# Mutations at the interface of a minibinder and an ascorbate-specific EIIB protein

The surface covered by this binder consists of a glycine-containing loop, the methionine-rich helix that follows it, and a neighboring stretch where a leucine sits among polar side chains. It belongs to the ascorbate-specific PTS system EIIB component of Shigella flexneri. All structures and binding outcomes here are computational predictions, not experimental measurements.

Target sequence: MTVRILAVCGNGQGSSMIMKMKVDQFLTQSNIDHTVNSCAVGEYKSELSGADIIIASTHIAGEITVTGNKYVVGVRNMLSPADFGPKLLEVIKAHFPQDVK

Starting binder, 82 residues: SLRAKVLRILAKFMAVIAEYEDDPEKLRRIYRKFLRAYRDSGGNRKKFLMDAADIVADFADEKDIDDLDPFDRLLDELHDVL

The predicted pose of the binder on its target:
């Protein structure tokens, strides 16, 4: 199984690409079996079916509603692996331990 | 020129940073990090964007900045000219 990460941002194509690449790089370096996609905050509902963990800045995360076995992770700094990384790993290890290599 | 466009956007980054930092030597060090990232990228636009984002991320962490929208918009501007 592969944990599916959705990064939700409120900004343009460049910042979305950066967040996707940073999360992908961090999880690869952390030996987590994963996929990563990103989307704008206005589009997240159509992307939820393909996601296990939704990560976003705290402000955006507060606007996201999920059902089922999905988890929303609010972080202060989506650009900083030092900030988002531990929070993301905590959720993965607690709820998707099978994807930890 | 591309360099001129990049330098204009870097100036915008420094204007936002200066709202949180007033030490001239610290501001100069941050600007030199951006210039070094641009030089070291060797024309690799994704590498430069990621390095610029790292500089922003580190500064935002140091200052406990909660609203990164001004920086994210500038990263988008930088992406668009590269």
């Amino acid at each position: 199984m592969t944990v599916r990460i959705l990064a939700v941002c409120g900004n343009g194509q460049g910042s979305s690409m950066i967040m996707k690449m940073k999360v992908d790089q961090f999880l690869t370096q952390s030996n987590i079996d994963h996929t990563v996609n990103s989307c704008a905050v206005g589009e997240y509902k159509s992307e939820l079916s393909g996601a296990d963990i939704i990560i976003a800045s705290t402000h955006i995360a507060g606007e996201i509603t999920v059902t089922g076995n999905k988890y929303v992770v609010g972080v202060r700094n989506m650009l900083s692996p030092a900030d988002f990384g531990p929070k993301l790993l905590e959720v993965i290890k607690a709820h998707f331990p099978q994807d930890v290599k | 020129s591309l360099r001129a466009k990049v330098l204009r956007i870097l100036a915008k980054f420094m204007a936002v940073i200066a709202e949180y930092e007033d030490d001239p030597e610290k501001l100069r060090r941050i600007y030199r990090k951006f210039l070094r990232a641009y030089r070291d990228s060797g024309g690799n636009r994704k590498k430069f964007l990621m390095d610029a984002a790292d500089i922003v991320a580190d500064f935002a962490d140091e200052k406990d900045i909660d609203d990164l929208d001004p920086f994210d918009r500038l990263l988008d501007e930088l992406h668009d000219v590269l």

The binder meets the target through helix 3, helix 4 and their connecting loop. Each variant is compared with the parent sequence, meaning the best design up to that point, and its mutations are carried forward only where stated.

## The connecting loop and both helices

The first variant has valine in place of Ala60, in helix 3, and phenylalanine in place of Ile65, in the loop. The original residues only graze target Asn77 and Arg76, respectively. The pair is predicted to destabilize the complex. Val60 rests on Asn77 and Phe65 makes a backbone hydrogen bond to Arg76, but losses elsewhere, including the bond from binder Asp69 to target Asn11, may outweigh these additions.

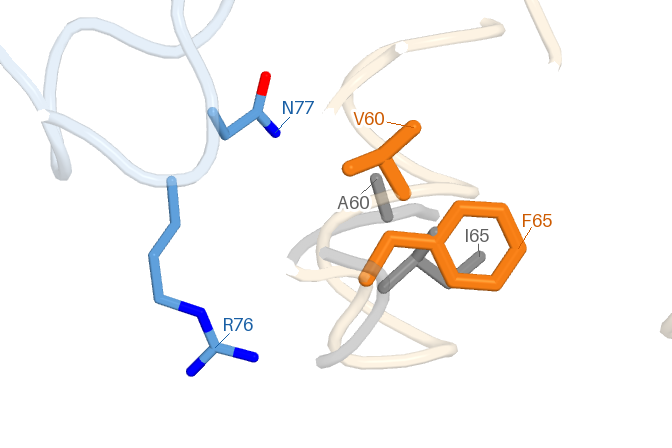
Valine in place of Ala60 and phenylalanine in place of Ile65 near target Arg76 and Asn77, with old side chains gray, new ones orange and target residues blue. The close-ups each come from a single predicted structure, whose polar contacts are dashed; only those that persist from model to model count as bonds in the text.

Phenylalanine in place of His79 alters a helix 4 residue lying against target Gly14 and Met17. The modelled interface improves, and Phe79 is retained. The new ring keeps both partners, so the benefit probably comes from a less polar surface against the methionine.

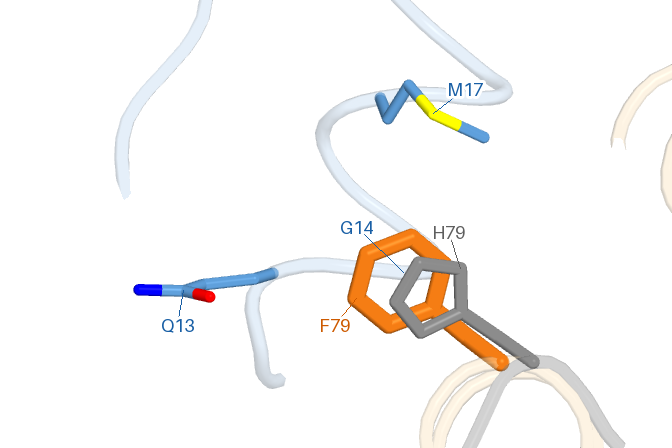
Phenylalanine in place of His79, with target Gln13, Gly14 and Met17.

Tyrosine in place of Asp76, also in helix 4, replaces a carboxylate that hydrogen-bonds to the backbone of target Gly12, Gly14 and Ser15 and to the Ser15 side chain. The result is a large predicted loss. Tyr76 leans on target Gln13 and Gly14 without those bonds. Backbone amides at the start of a helix commonly cradle an anion, a role that tyrosine presumably cannot fill.

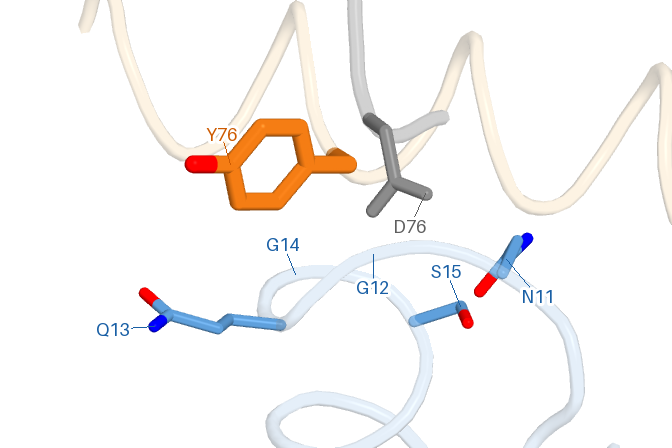
Tyrosine in place of Asp76, beside target Asn11 through Ser15.

The next variant combines lysine in place of Ala53, in helix 3, with phenylalanine in place of Leu68, in helix 4. The old residues contact target Ile18 and Leu79, respectively. It scores far below the parent sequence. Its position on the target is too uncertain to assign contacts, and crowding by either larger side chain remains a conjecture.

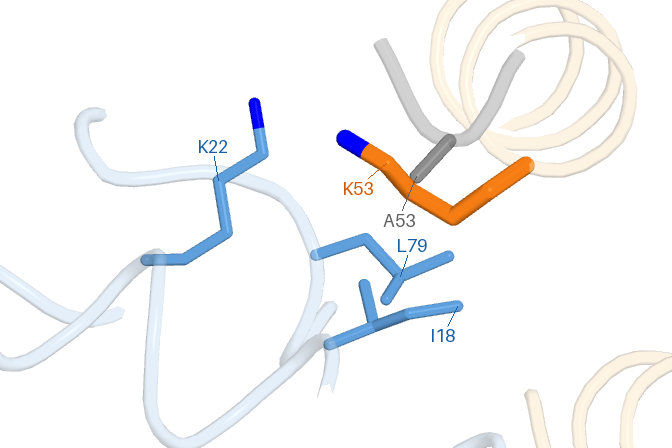
Lysine in place of Ala53, with target Ile18, Lys22 and Leu79.

## The middle of helix 4

Glutamate in place of Asp72 lengthens an acidic side chain that sits against target Asn11 and Ser15. This is predicted to stabilize the complex greatly, and Glu72 joins the parent sequence. It keeps both contacts, hydrogen-bonds to Asn11 and reaches target Met19, while binder Asp66 gains a salt bridge to target Arg76. The extra methylene appears to allow polar bonding and nonpolar packing at once.

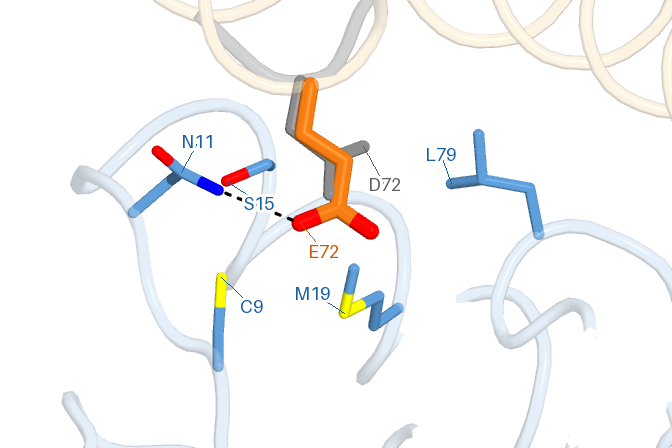
Glutamate in place of Asp72, with target Asn11, Ser15 and Met19.

Glycine in place of Glu72 removes that side chain, and comes with isoleucine in place of Leu49, a helix 3 residue at the fringe of target Met17 and Ile18. The modelled interface deteriorates sharply. Ile49 meets Ile18, but Gly72 scarcely reaches target Asn11 and Ser15. The missing glutamate contacts and glycine's low helix propensity are likely causes, although the two mutations are not separated.

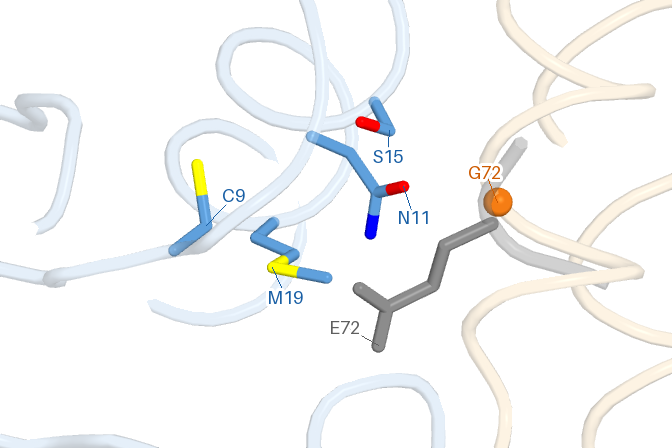
Glycine in place of Glu72, with target Asn11, Ser15 and Met19.

Tyrosine in place of Leu75 puts an aromatic ring where leucine touches target Ile18 and Leu79. The change is computed to be strongly unfavorable. Tyr75 keeps both partners, but binder Ala57 loses its backbone hydrogen bond to target Asn77, suggesting that the added bulk shifts helix 3.

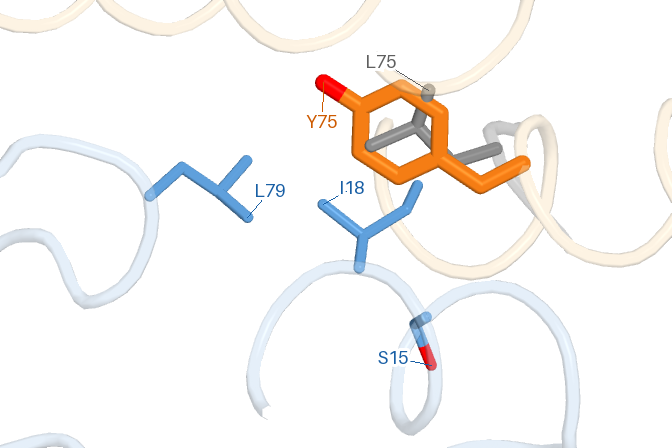
Tyrosine in place of Leu75, with target Ser15, Ile18 and Leu79.

## Helix 3 and the turn into helix 4

Aspartate in place of Lys46 reverses the charge of a helix 3 residue that has no consistent target partner at this stage. The variant scores level with the parent sequence and is not kept. Asp46 touches target Met17 while binder Asp64 loses its salt bridge to target Arg76, changes that may be minor or may cancel.

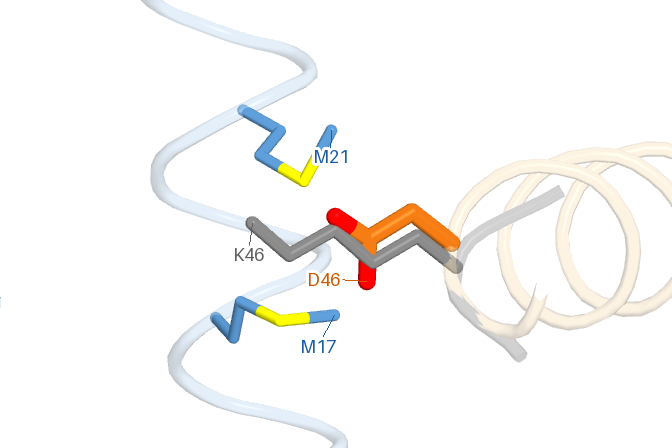
Aspartate in place of Lys46, near target Met17 and Met21.

Early in helix 4, glutamine in place of Leu68 accompanies alanine in place of Asp69. The leucine lies against target Leu79, and the aspartate hydrogen-bonds to target Asn11. A predicted loss follows. Gln68 contacts target Asn77 instead of Leu79, and Ala69 has no lasting partner, so either the lost nonpolar contact or the lost bond could be responsible.

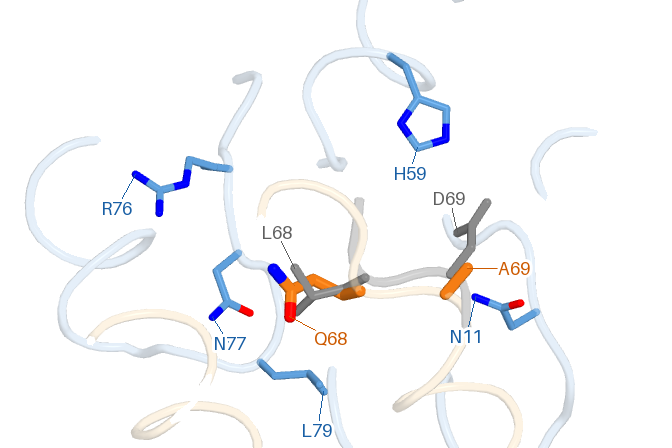
Glutamine in place of Leu68 and alanine in place of Asp69, with target Asn11, Asn77 and Leu79.

Serine in place of Ala53, which contacts target Ile18, is paired with glutamate in place of Asp64, a loop residue salt-bridged to target Arg76. The combination is computed to be favorable, and both mutations are carried forward. Ser53 stays on Ile18 and adds a hydrogen bond to target Lys22, whereas Glu64 touches Arg76 without the salt bridge. The new hydroxyl is a plausible contributor, but neither mutation is tested alone.

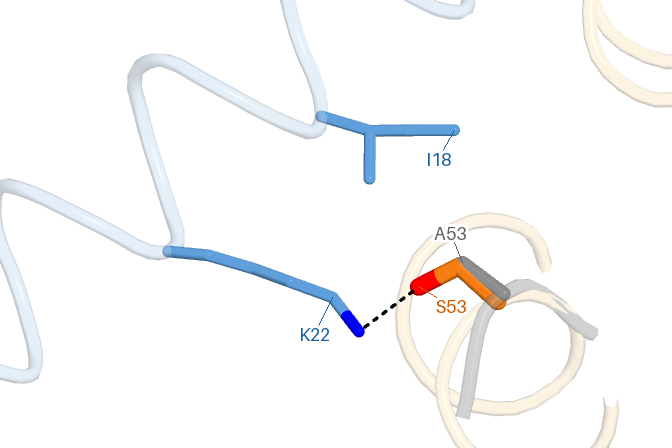
Serine in place of Ala53, with target Ile18 and Lys22.

Threonine in place of Ala57 enlarges a helix 3 residue that nestles against target Leu79 and Ser80 and makes a backbone hydrogen bond to target Asn77. This is predicted to destabilize the complex severely. Thr57 keeps the packing but loses the bond, and binder Leu75 parts from Leu79. A branched side chain may hold the surfaces apart.

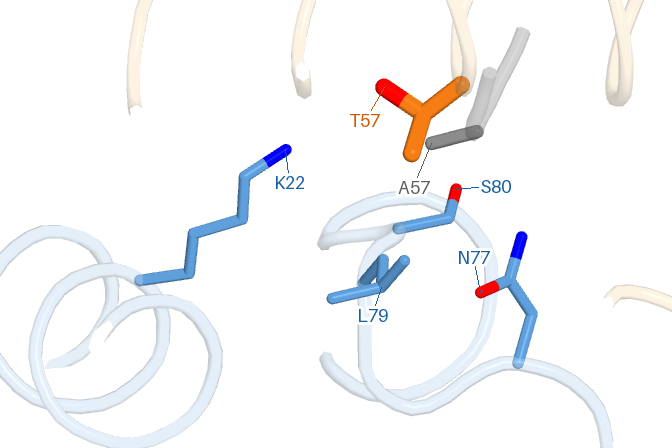
Threonine in place of Ala57, with target Asn77, Leu79 and Ser80.

## Across the two helices

Isoleucine in place of Met50 is combined with leucine in place of Glu72. The methionine, in helix 3, spans target Ile18, Met21 and Lys22, and the glutamate bonds to target Asn11. The variant scores below the parent sequence. Ile50 no longer reaches Lys22, and Leu72 touches target Asn11, Ser15, Met19 and Leu79 without the hydrogen bond. Extra packing may not make up for that bond, though the change at position 50 could also matter.

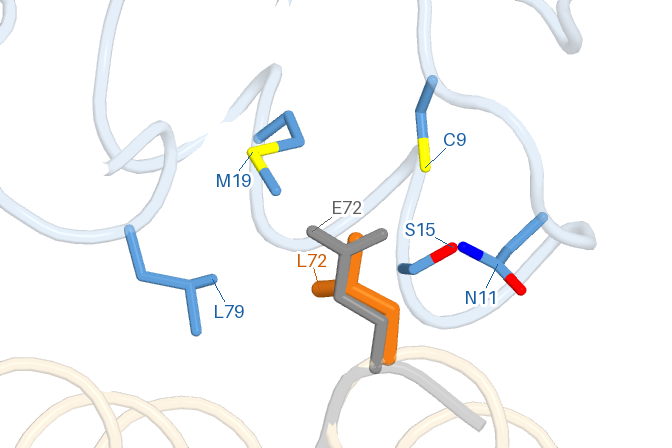
Leucine in place of Glu72, with target Asn11, Ser15, Met19 and Leu79.

Glycine in place of Asp61, late in helix 3, removes a carboxylate that hydrogen-bonds to target Asn77 and Ser80 but lies near the like charge of target Asp83. The modelled interface deteriorates. Gly61 only brushes Asn77, and binder Ala57 loses its bond to that residue. The aspartate's hydrogen bonds seem to outweigh any repulsion, and glycine may also loosen the helix.

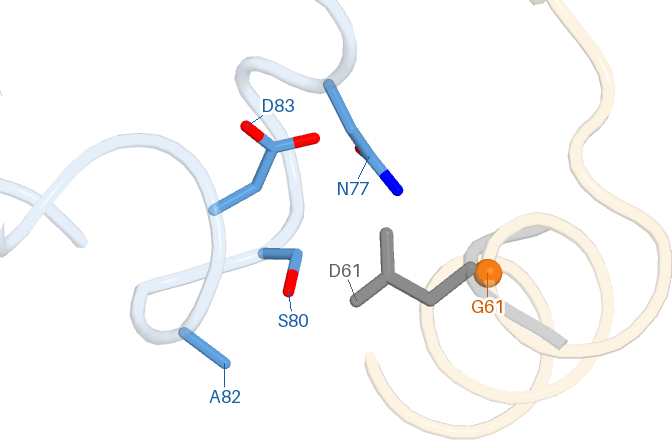
Glycine in place of Asp61, with target Asn77, Ser80 and Asp83.

Threonine in place of Glu72 and phenylalanine in place of Asp76 together replace the helix 4 acids bonded to target Asn11, Gly12, Gly14 and Ser15. The predicted loss is large. Thr72 rests on target Ser15 and Leu79, and Phe76 on target Gly14 and Met17, with neither forming hydrogen bonds. This fits a preference for carboxylates here, although each mutation's share is unknown.

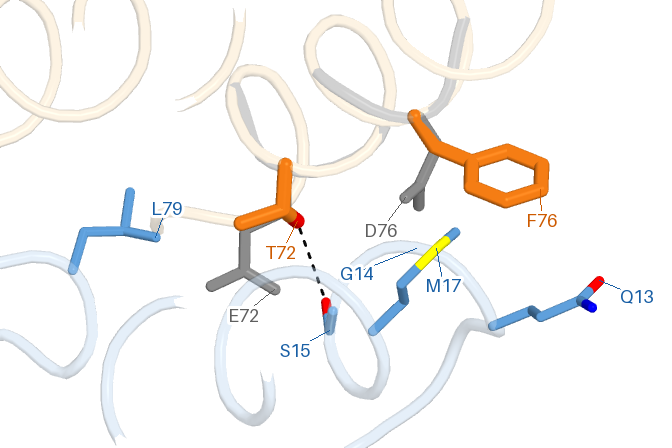
Phenylalanine in place of Asp76 and threonine in place of Glu72 near target Gly14, Ser15, Met17 and Leu79, with the old binder laid onto the new pose.

Serine in place of Ala57, beside target Asn77, Leu79 and Ser80, comes with glutamine in place of Arg73, a helix 4 residue in marginal contact with target Asn11. The pair is computed to be unfavorable. Gln73 remains peripheral, while Ser57, like threonine, keeps the packing but loses the backbone bond to Asn77. Position 57 may have little room beyond a methyl group, though an effect of Gln73 cannot be excluded.

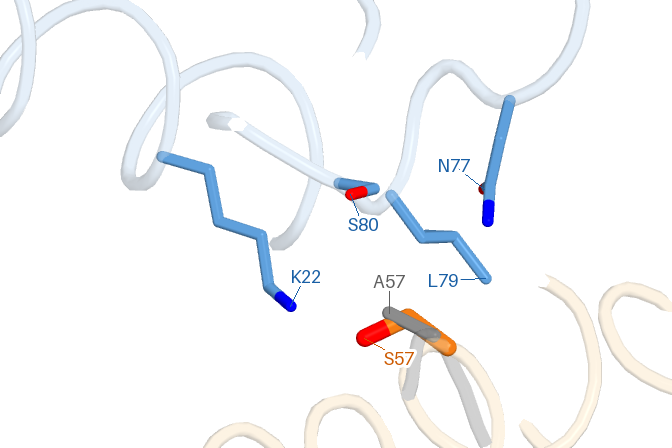
Serine in place of Ala57, with target Asn77, Leu79 and Ser80.

## The rim of the interface

Glutamine in place of Asp66 neutralizes a loop residue salt-bridged to target Arg76. Predicted stability is essentially unchanged, and the parent sequence stands. Gln66 still lies against Arg76, suggesting that the charge pairing adds little.

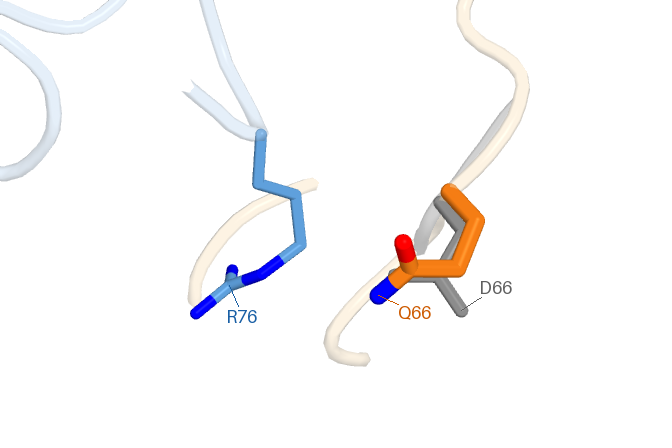
Glutamine in place of Asp66, beside target Arg76.

Arginine in place of Lys46 preserves the charge of a residue that, in the present parent sequence, touches target Met17 and Met21. There is no appreciable predicted gain or loss, and lysine stays. Arg46 contacts Met21 alone; as with aspartate, the position appears tolerant.

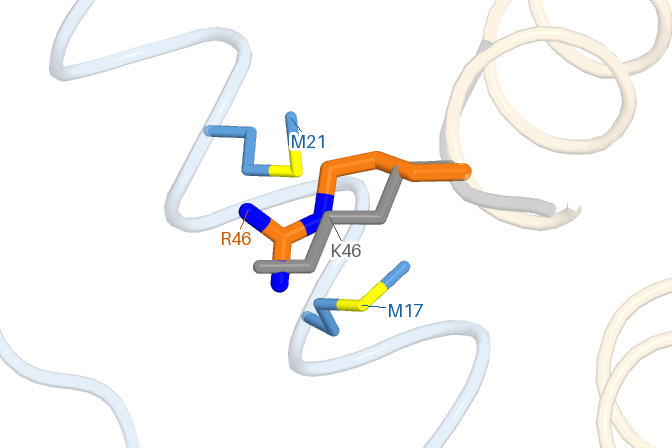
Arginine in place of Lys46, near target Met17 and Met21.

## The interface as a whole

The best design has serine in place of Ala53, glutamate in place of both Asp64 and Asp72, and phenylalanine in place of His79. It scores far above the starting binder, and its interface is predicted with confidence.

Final sequence: SLRAKVLRILAKFMAVIAEYEDDPEKLRRIYRKFLRAYRDSGGNRKKFLMDASDIVADFADEKEIDDLDPFERLLDELFDVL

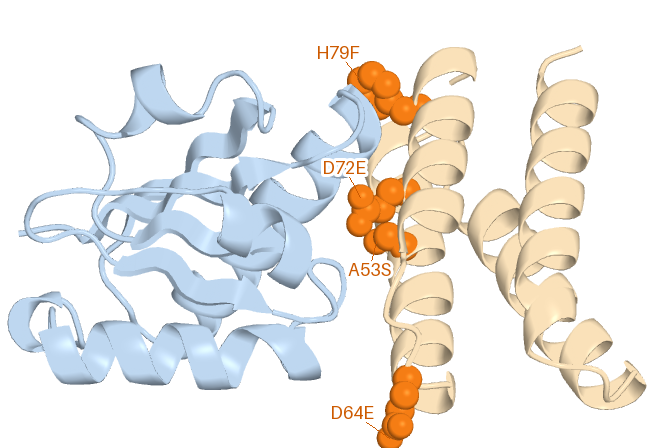
The whole final complex, with the target pale blue, the binder pale orange and side chains that differ from the start as orange spheres.

The predictions favor a pair of acidic anchors on binder helix 4: aspartate at position 76, bonded to the backbone where the target helix begins, and glutamate at 72, long enough to reach both target Asn11 and Met19. Nonpolar side chains surround them, with phenylalanine at 79 against target Met17 and leucine at 75 against target Ile18 and Leu79. On helix 3, they favor alanine at 57 and a hydrogen-bonding aspartate at 61, both directed toward target Asn77 and Ser80. Support for binder Met50, Ser53, Leu68 and Asp69 comes only from paired mutations, while positions 46 and 66 tolerate the substitutions tried.

The changes to avoid, on these predictions, are trading the anchoring carboxylates for uncharged side chains, adding bulk at position 57 or 75, and reducing a hydrogen-bonding helical residue to glycine.